# Redesigning a minibinder for a DUF3861 protein

The target was a DUF3861 domain-containing protein from Gammaproteobacteria.

Target sequence: MQSETNQVKTGKSKGFRVIIEPIDAVGEMADQRLEFEVEDRENVFATVENIKAHTELDAQSATQLAVGLRILGPMMMQQRKHPLFVNFMPHFKDFMLNLKSTVKRGLGK

Starting minibinder: SDEELIEELERILDRLYDDYLGYSANHPGNPSYAFLLSLDIGIAFFDAYEALEEVKKKKKKKKKQ

Co-folded model of the target and the binder:
């Protein structure tokens, strides 16, 4: 836990836990909660910081992109032949190439 | 056979991808360049799987003839 200092976390984990709770919910929605685990030894927190630092996205968008990529990317690659994903994979590759180029430009200024 | 070789190559590639997911986050050097490296490696897996699918397509064409 670390609430009041902005520091890089170190160490090892098998992945991360995602918890989704409704914001300002009333009625039956207030009881909704989704929880699942993502196996990923890539450091998702470092991914967040790198995308924030090098893409010019605002902090919220960079966080959403980074977390989404760590959830979605490995799952789609492992299931790349599934009819839902098979025709999308070349486009996902192009997106990742553009992300790499964007981060590289950010590093060089 | 060629089919057995293709299947074995795909199994090896899948194993390497799982290893990549398990180890790519450990970078003692510059964190930003470690991140670029992880992106490069991820893109290389797209290229490898694309090449494998092209080989499979050529094999299917040959069988039809």
């Amino acid at each position: 836990m670390q609430s009041e200092t902005n520091q890089v976390k170190t160490g090892k984990s098998k992945g991360f836990r995602v918890i989704i709770e409704p914001i300002d919910a009333v009625g039956e929605m207030a009881d909704q909660r989704l929880e699942f685990e993502v196996e990923d030894r890539e450091n998702v927190f470092a991914t967040v910081e790198n995308i924030k630092a090098h893409t010019e996205l605002d902090a919220q968008s960079a966080t959403q992109l980074a977390v989404g990529l760590r959830i979605l990317g490995p799952m789609m690659m492992q299931q790349r032949k599934h009819p839902l994903f098979v025709n999308f994979m070349p486009h996902f590759k192009d997106f990742m190439l553009n992300l790499k180029s964007t981060v590289k430009r950010g590093l060089g200024k | 056979s060629d089919e057995e070789l293709i299947e074995e190559l795909e199994r090896i590639l899948d194993r390497l991808y799982d290893d990549y997911l398990g180890y790519s986050a450990n970078h003692p050097g510059n964190p930003s360049y470690a991140f670029l490296l992880s992106l490069d490696i991820g893109i290389a897996f797209f290229d490898a799987y694309e090449a494998l699918e092209e080989v499979k397509k050529k094999k299917k064409k040959k069988k039809k003839q």

All structures and binding effects described here were predicted by computation, and none was measured in an experiment.

## 1. Positions 10, 32 and 38

The first variant changed the binder from E to R at position 10, S to Y at position 32 and S to R at position 38. Predicted binding was reduced, so the starting design remained the parent.

E10 had formed salt bridges with the target's R80 and K81, and S32 had hydrogen-bonded to its N50 and H54. The variant could not be placed reliably. Repulsion between the new R10 and those positive residues was one possible cause.

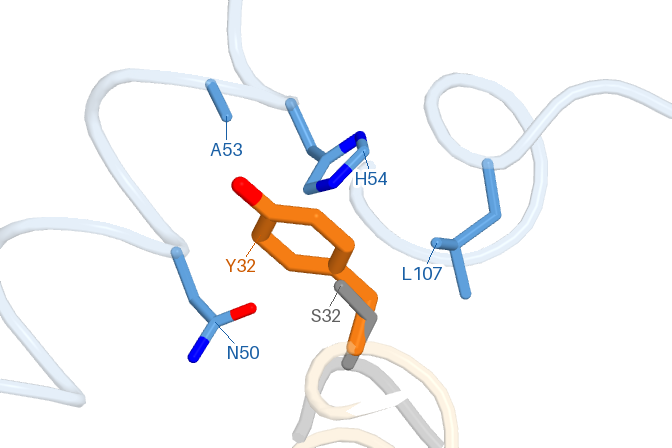
S to Y at position 32, with the old side chain in gray, the new one in orange, and target N50, H54 and L107 in blue. Dashes in these pictures mark polar contacts in a single prediction; the text counts only contacts that most of the models share.

## 2. Position 32

With S to E at position 32, predicted binding was greatly improved, and this variant became the parent.

The loop residue gave up its hydrogen bonds to target N50 and H54 and rested against H54 and L107. Elsewhere, binder D18 gained a salt bridge and a backbone hydrogen bond with target R41, and binder L13 met target R80. The local contacts did not explain so large a gain, which may have reflected better seating of the first helix.

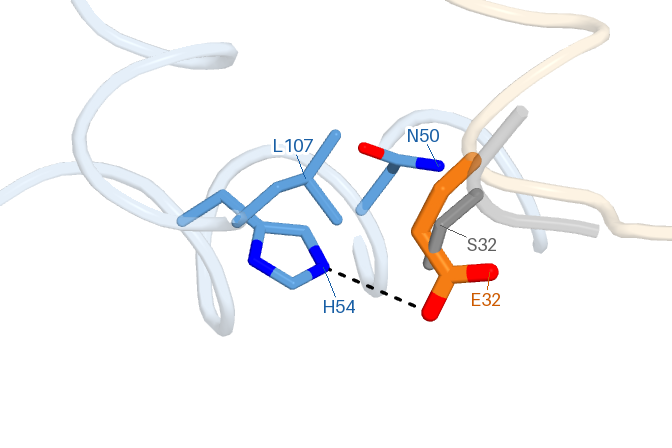
S to E at position 32, beside target N50, H54 and L107.

## 3. Positions 18, 32 and 46

A variant with D to E at position 18, E to A at position 32 and F to Q at position 46 was expected to be a much weaker binder and was dropped.

F46 had nestled among target M77, M89, F92, K93 and M96, whereas glutamine kept only M89 and K93. A polar amide probably suited this greasy patch poorly. However, position 18 also lost its salt bridge to target R41, and position 32 left target H54.

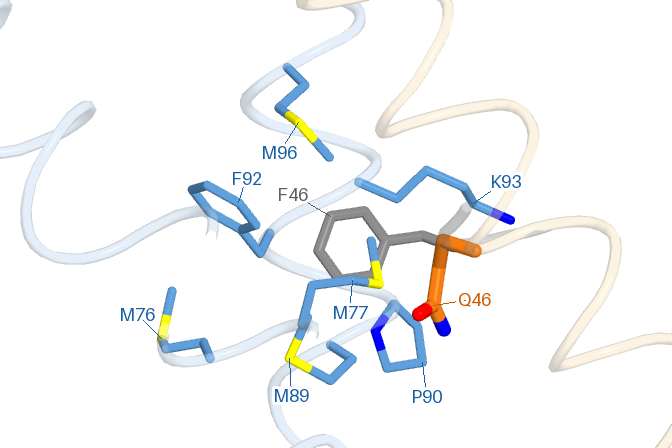
F to Q at position 46, with target M77, M89, F92, K93 and M96.

## 4. Position 17

Changing Y to F at position 17 left predicted binding essentially unchanged, and the parent was kept.

Both rings lay against target P74, M77 and Q78, suggesting that the tyrosine hydroxyl added little. Binder L21 lost a contact with target E39 at no evident cost.

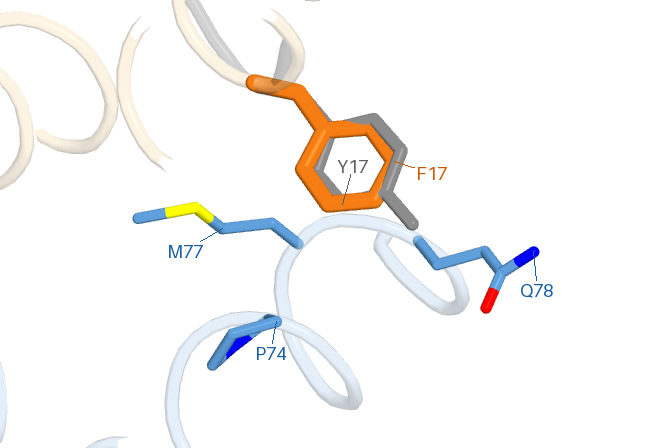
Y to F at position 17, against target P74, M77 and Q78.

## 5. Positions 10, 17 and 47

Together, E to I at position 10, Y to I at position 17 and D to L at position 47 were predicted to be very harmful. The parent stayed.

No dependable binding pose emerged. The changes removed the acids that had paired with target R80 and K93, along with the ring covering target P74 and M77. Aliphatic side chains cannot form salt bridges, which may have been part of the problem.

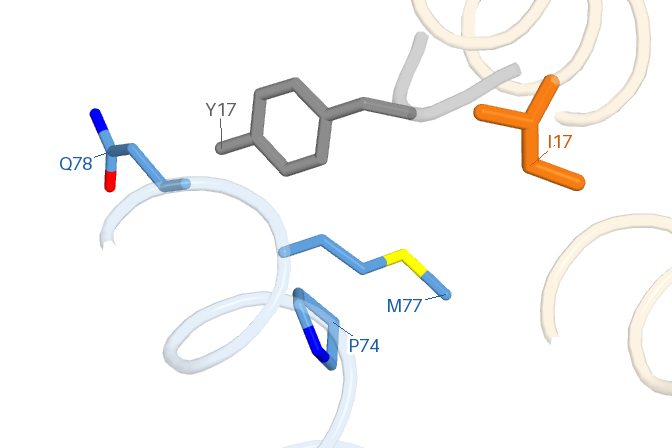
Y to I at position 17 near target P74, M77 and Q78, with the variant laid onto the parent's pose.

## 6. Positions 24, 35 and 42

Next came S to K at position 24, F to T at position 35 and G to F at position 42. Predicted binding was reduced, and none was kept.

Position 24 lost its hydrogen bonds to target E42. F35 had covered target T47, N50, I51 and V103, but threonine offered just a hydrogen bond to N50. The binder's new F42 reached target M77, F92 and M96, apparently without making up for the losses.

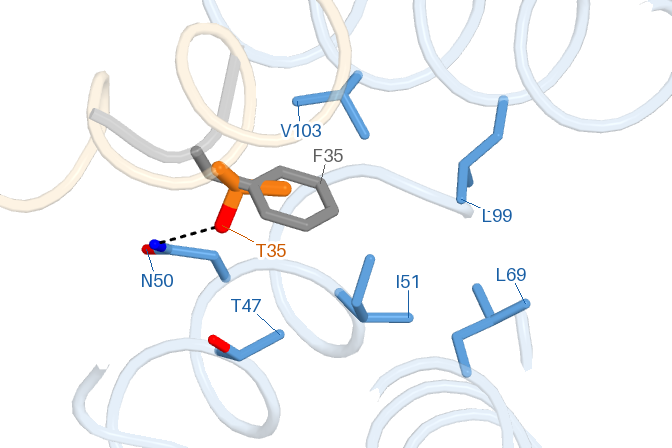
F to T at position 35, with target T47, N50, I51 and V103.

## 7. Position 35

On its own, F to R at position 35 sharply reduced predicted binding, so phenylalanine stayed.

The ring's contacts with target T47, N50, I51 and V103 gave way to a complex too uncertain to interpret. This single change suggested that the largely nonpolar site needed a hydrophobic partner, since burying a charge means paying to strip away its water.

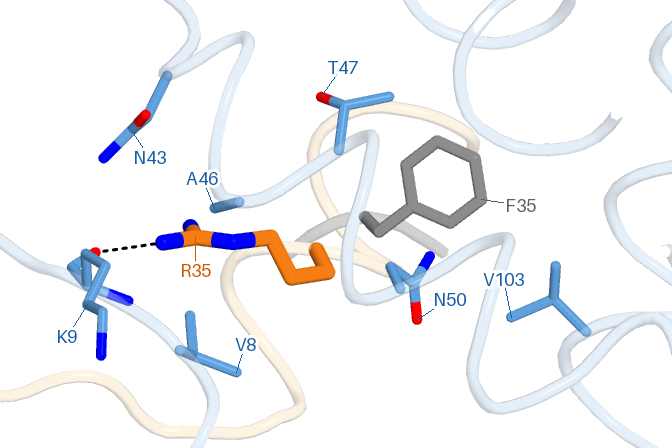
F to R at position 35, with target residues including T47, N50 and V103.

## 8. Positions 18, 20 and 39

Combining D to N at position 18, Y to P at position 20 and L to V at position 39 was predicted to be highly harmful, and the variant was set aside.

Y20 had hydrogen-bonded to target R70 and pressed against P74, M77 and M96. Proline only grazed target E39 and R41, and the binder shifted. Position 18 also lost its salt bridge to target R41, and valine missed target L99. Lacking a backbone NH, proline may have disturbed the first helix as well.

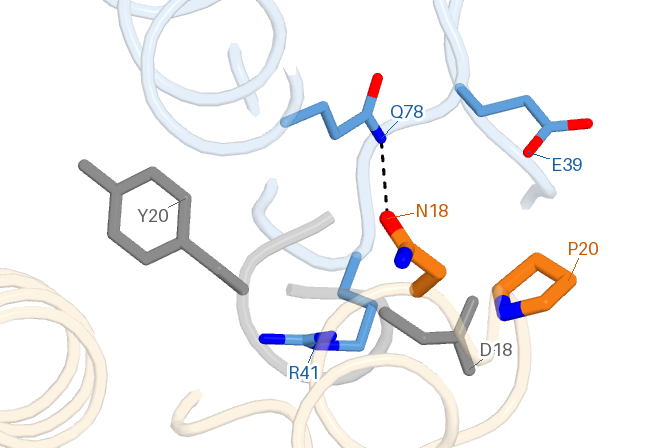
Y to P at position 20 and D to N at position 18 near target E39, R41 and Q78, with the parent laid onto the new pose.

## 9. Positions 45, 46 and 47

The variant carrying F to Y at position 45, F to L at position 46 and D to E at position 47 was expected to be a stronger binder. It became the parent.

Y45 still touched target M77 and added hydrogen bonds to that residue's backbone and to target R80. The smaller L46 retained target M89, F92 and K93, while E47 leaned on K93 without the former salt bridge. The new hydrogen bonds were a plausible source of the gain, though no change was tested alone.

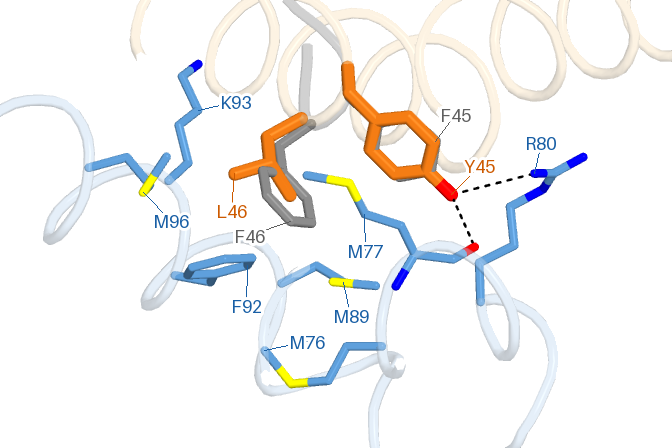
F to L at position 46 and F to Y at position 45, with target M77, R80, M89, F92 and K93.

## 10. Position 17 again

In the new parent, Y to F at position 17 was predicted to be harmless but no real help, so tyrosine remained.

Contacts with target P74, M77 and Q78 were again preserved, reinforcing the idea that the ring did the work.

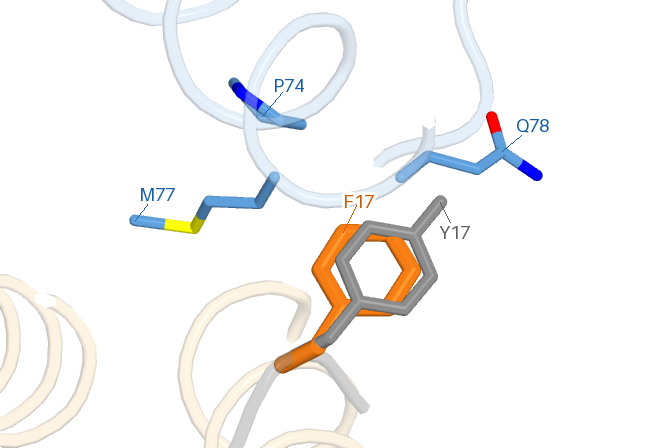
Y to F at position 17, beside target P74, M77 and Q78.

## 11. Positions 17, 45 and 46

After Y to A at position 17, Y to I at position 45 and L to K at position 46, predicted binding was greatly reduced. The parent was retained.

The variant had no trustworthy pose. It lacked both rings that had met target M77 from these positions, as well as the hydroxyl of Y45, and it put a charge where leucine had touched target M89 and F92. Any of these could have contributed.

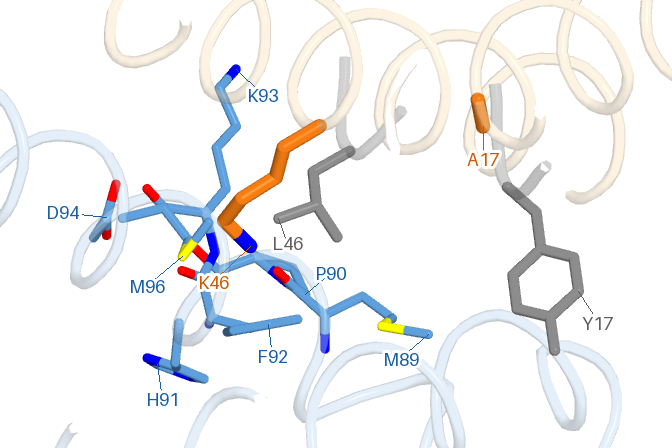
L to K at position 46 and Y to A at position 17, laid onto the parent's pose, with target M89, F92, K93 and M96.

## 12. Positions 26, 39 and 49

As a set, N to E at position 26, L to I at position 39 and Y to F at position 49 were predicted to be helpful, and they were carried forward in a new parent.

N26 had made no lasting contact, but E26 formed a salt bridge with target R41, and neighboring A25 engaged target E42. I39 kept target L99 and K100 while losing M96. F49 gave up a hydrogen bond to the backbone of target R80 and added contact with V86. The extra charge pair, the nonpolar packing or both may have helped.

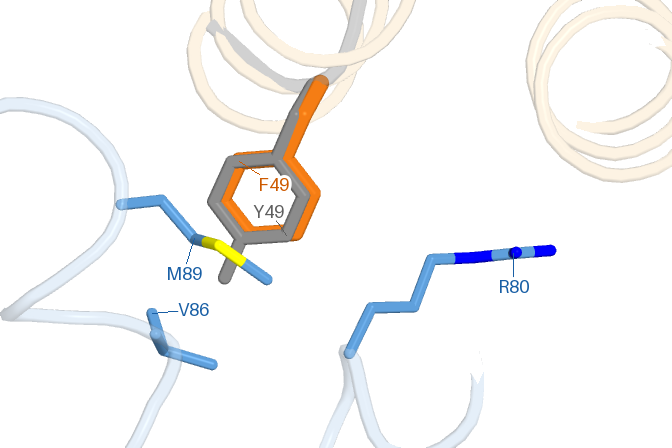
Y to F at position 49, against target R80, V86 and M89.

## 13. Positions 17, 35 and 50

This variant introduced Y to T at position 17, F to A at position 35 and E to Y at position 50. It was expected to be a far weaker binder and was discarded.

Of their former target partners, position 17 kept only M77 and position 35 only N50. Position 50 lost its salt bridge to target K93. The small side chains probably left too much nonpolar surface uncovered.

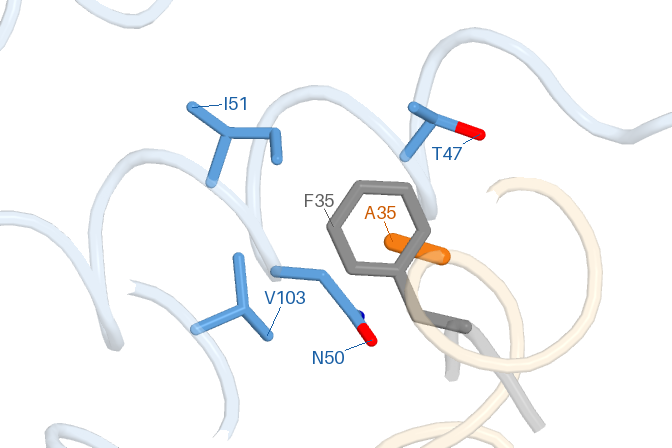
F to A at position 35, with target T47, N50, I51 and V103.

## 14. Positions 21, 36 and 47

With L to H at position 21, L to A at position 36 and E to N at position 47, predicted binding was reduced, leaving the parent in place.

L36 had reached target V103, K104 and L107, and alanine held none of them, a likely cost. H21 kept a backbone hydrogen bond with target R41 but lost the one with E42, and binder D18 let go of R41. A new hydrogen bond from N47 to target K93 apparently did not compensate.

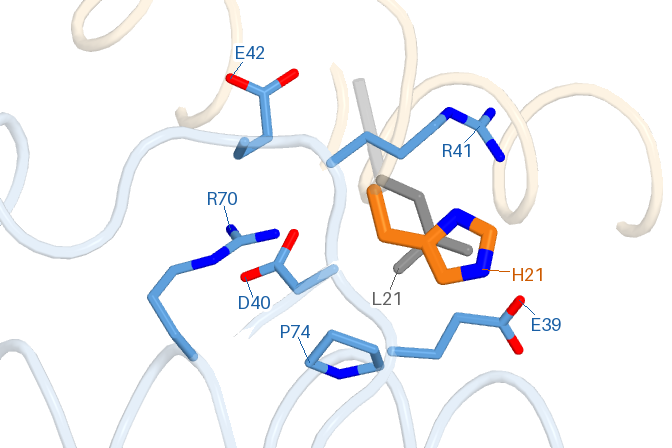
L to H at position 21, near target D40, R41, E42 and P74.

## 15. Positions 21, 39 and 43

Changing L to N at position 21, I to N at position 39 and I to Y at position 43 was predicted to be severely harmful. The parent stood.

L21 had touched target P74, while I39 and I43 together covered target M96, L97, L99 and K100. The variant's placement was uncertain, but two polar amides and a bulkier ring plausibly fitted these surfaces less well.

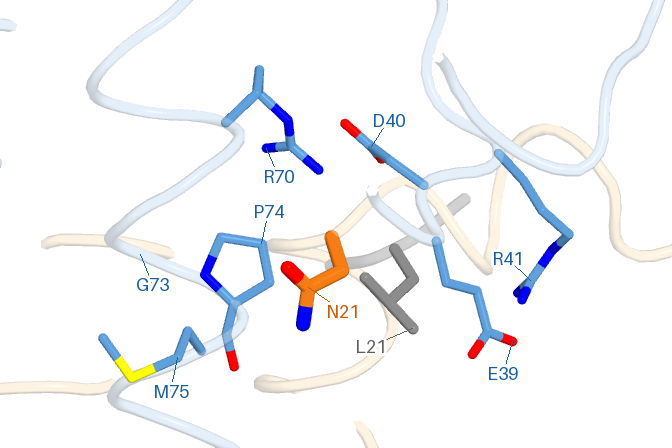
L to N at position 21, laid onto the parent's pose, near target R41, R70 and P74.

## 16. Positions 13, 22 and 25

A variant with L to D at position 13, G to E at position 22 and A to Q at position 25 was expected to be a weaker binder and was not adopted.

D13 replaced packing on target R80 with salt bridges to R80 and K81, but binder E10 lost its own bridge to R80. E22 found no steady partner, and Q25 touched target R41 in place of the backbone hydrogen bond to E42. Losing a flexible glycine may also have strained the loop.

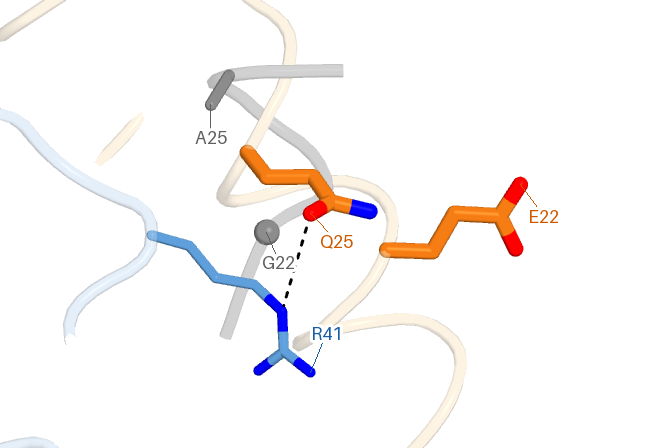
A to Q at position 25 and G to E at position 22 near target R41, with the parent laid onto the new pose.

## What this target wants from a binder

Variant 12, which also carried the changes from variants 2 and 9, was the best design. It had a confidently modelled interface and was expected to be a much stronger binder than the start.

Final sequence: SDEELIEELERILDRLYDDYLGYSAEHPGNPEYAFLLSIDIGIAYLEAFEALEEVKKKKKKKKKQ

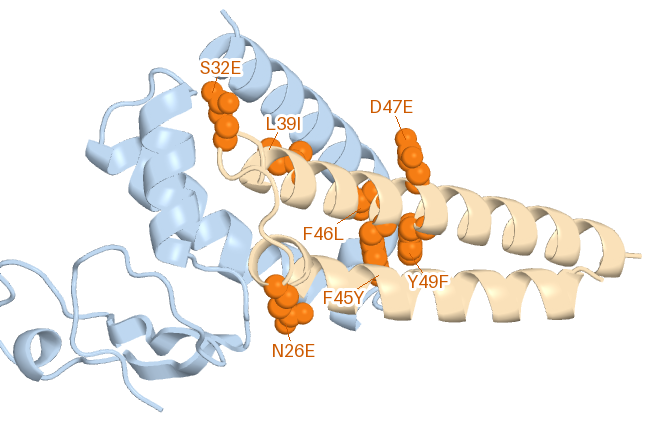
The final complex, with the target in pale blue, the binder in pale orange and side chains that differ from the start as orange spheres.

The predictions favored a hydrophobic center on the binder. The clearest case was F35, facing target I51 and V103. Position 17 accepted either tyrosine or phenylalanine against target P74 and M77. Evidence from combined changes supported Y20, aliphatic side chains at 21, 36, 39, 43 and 46, a hydrogen-bonding tyrosine at 45 and phenylalanine at 49.

Around that center, the favored design paired acids with the target's positive residues: binder 10 and 14 with R80, 18 and 26 with R41, 40 with K100, and 50 with K93. It also held target R41 and E42 through backbone hydrogen bonds. Glutamate at binder position 32 gave the one large predicted gain, although it formed no salt bridge.

The predictions argued against charged or small side chains in the hydrophobic center, polar amides in place of its packing residues, and proline at position 20. New contacts alone were a poor guide, as several variants gained some and still had weaker predicted binding.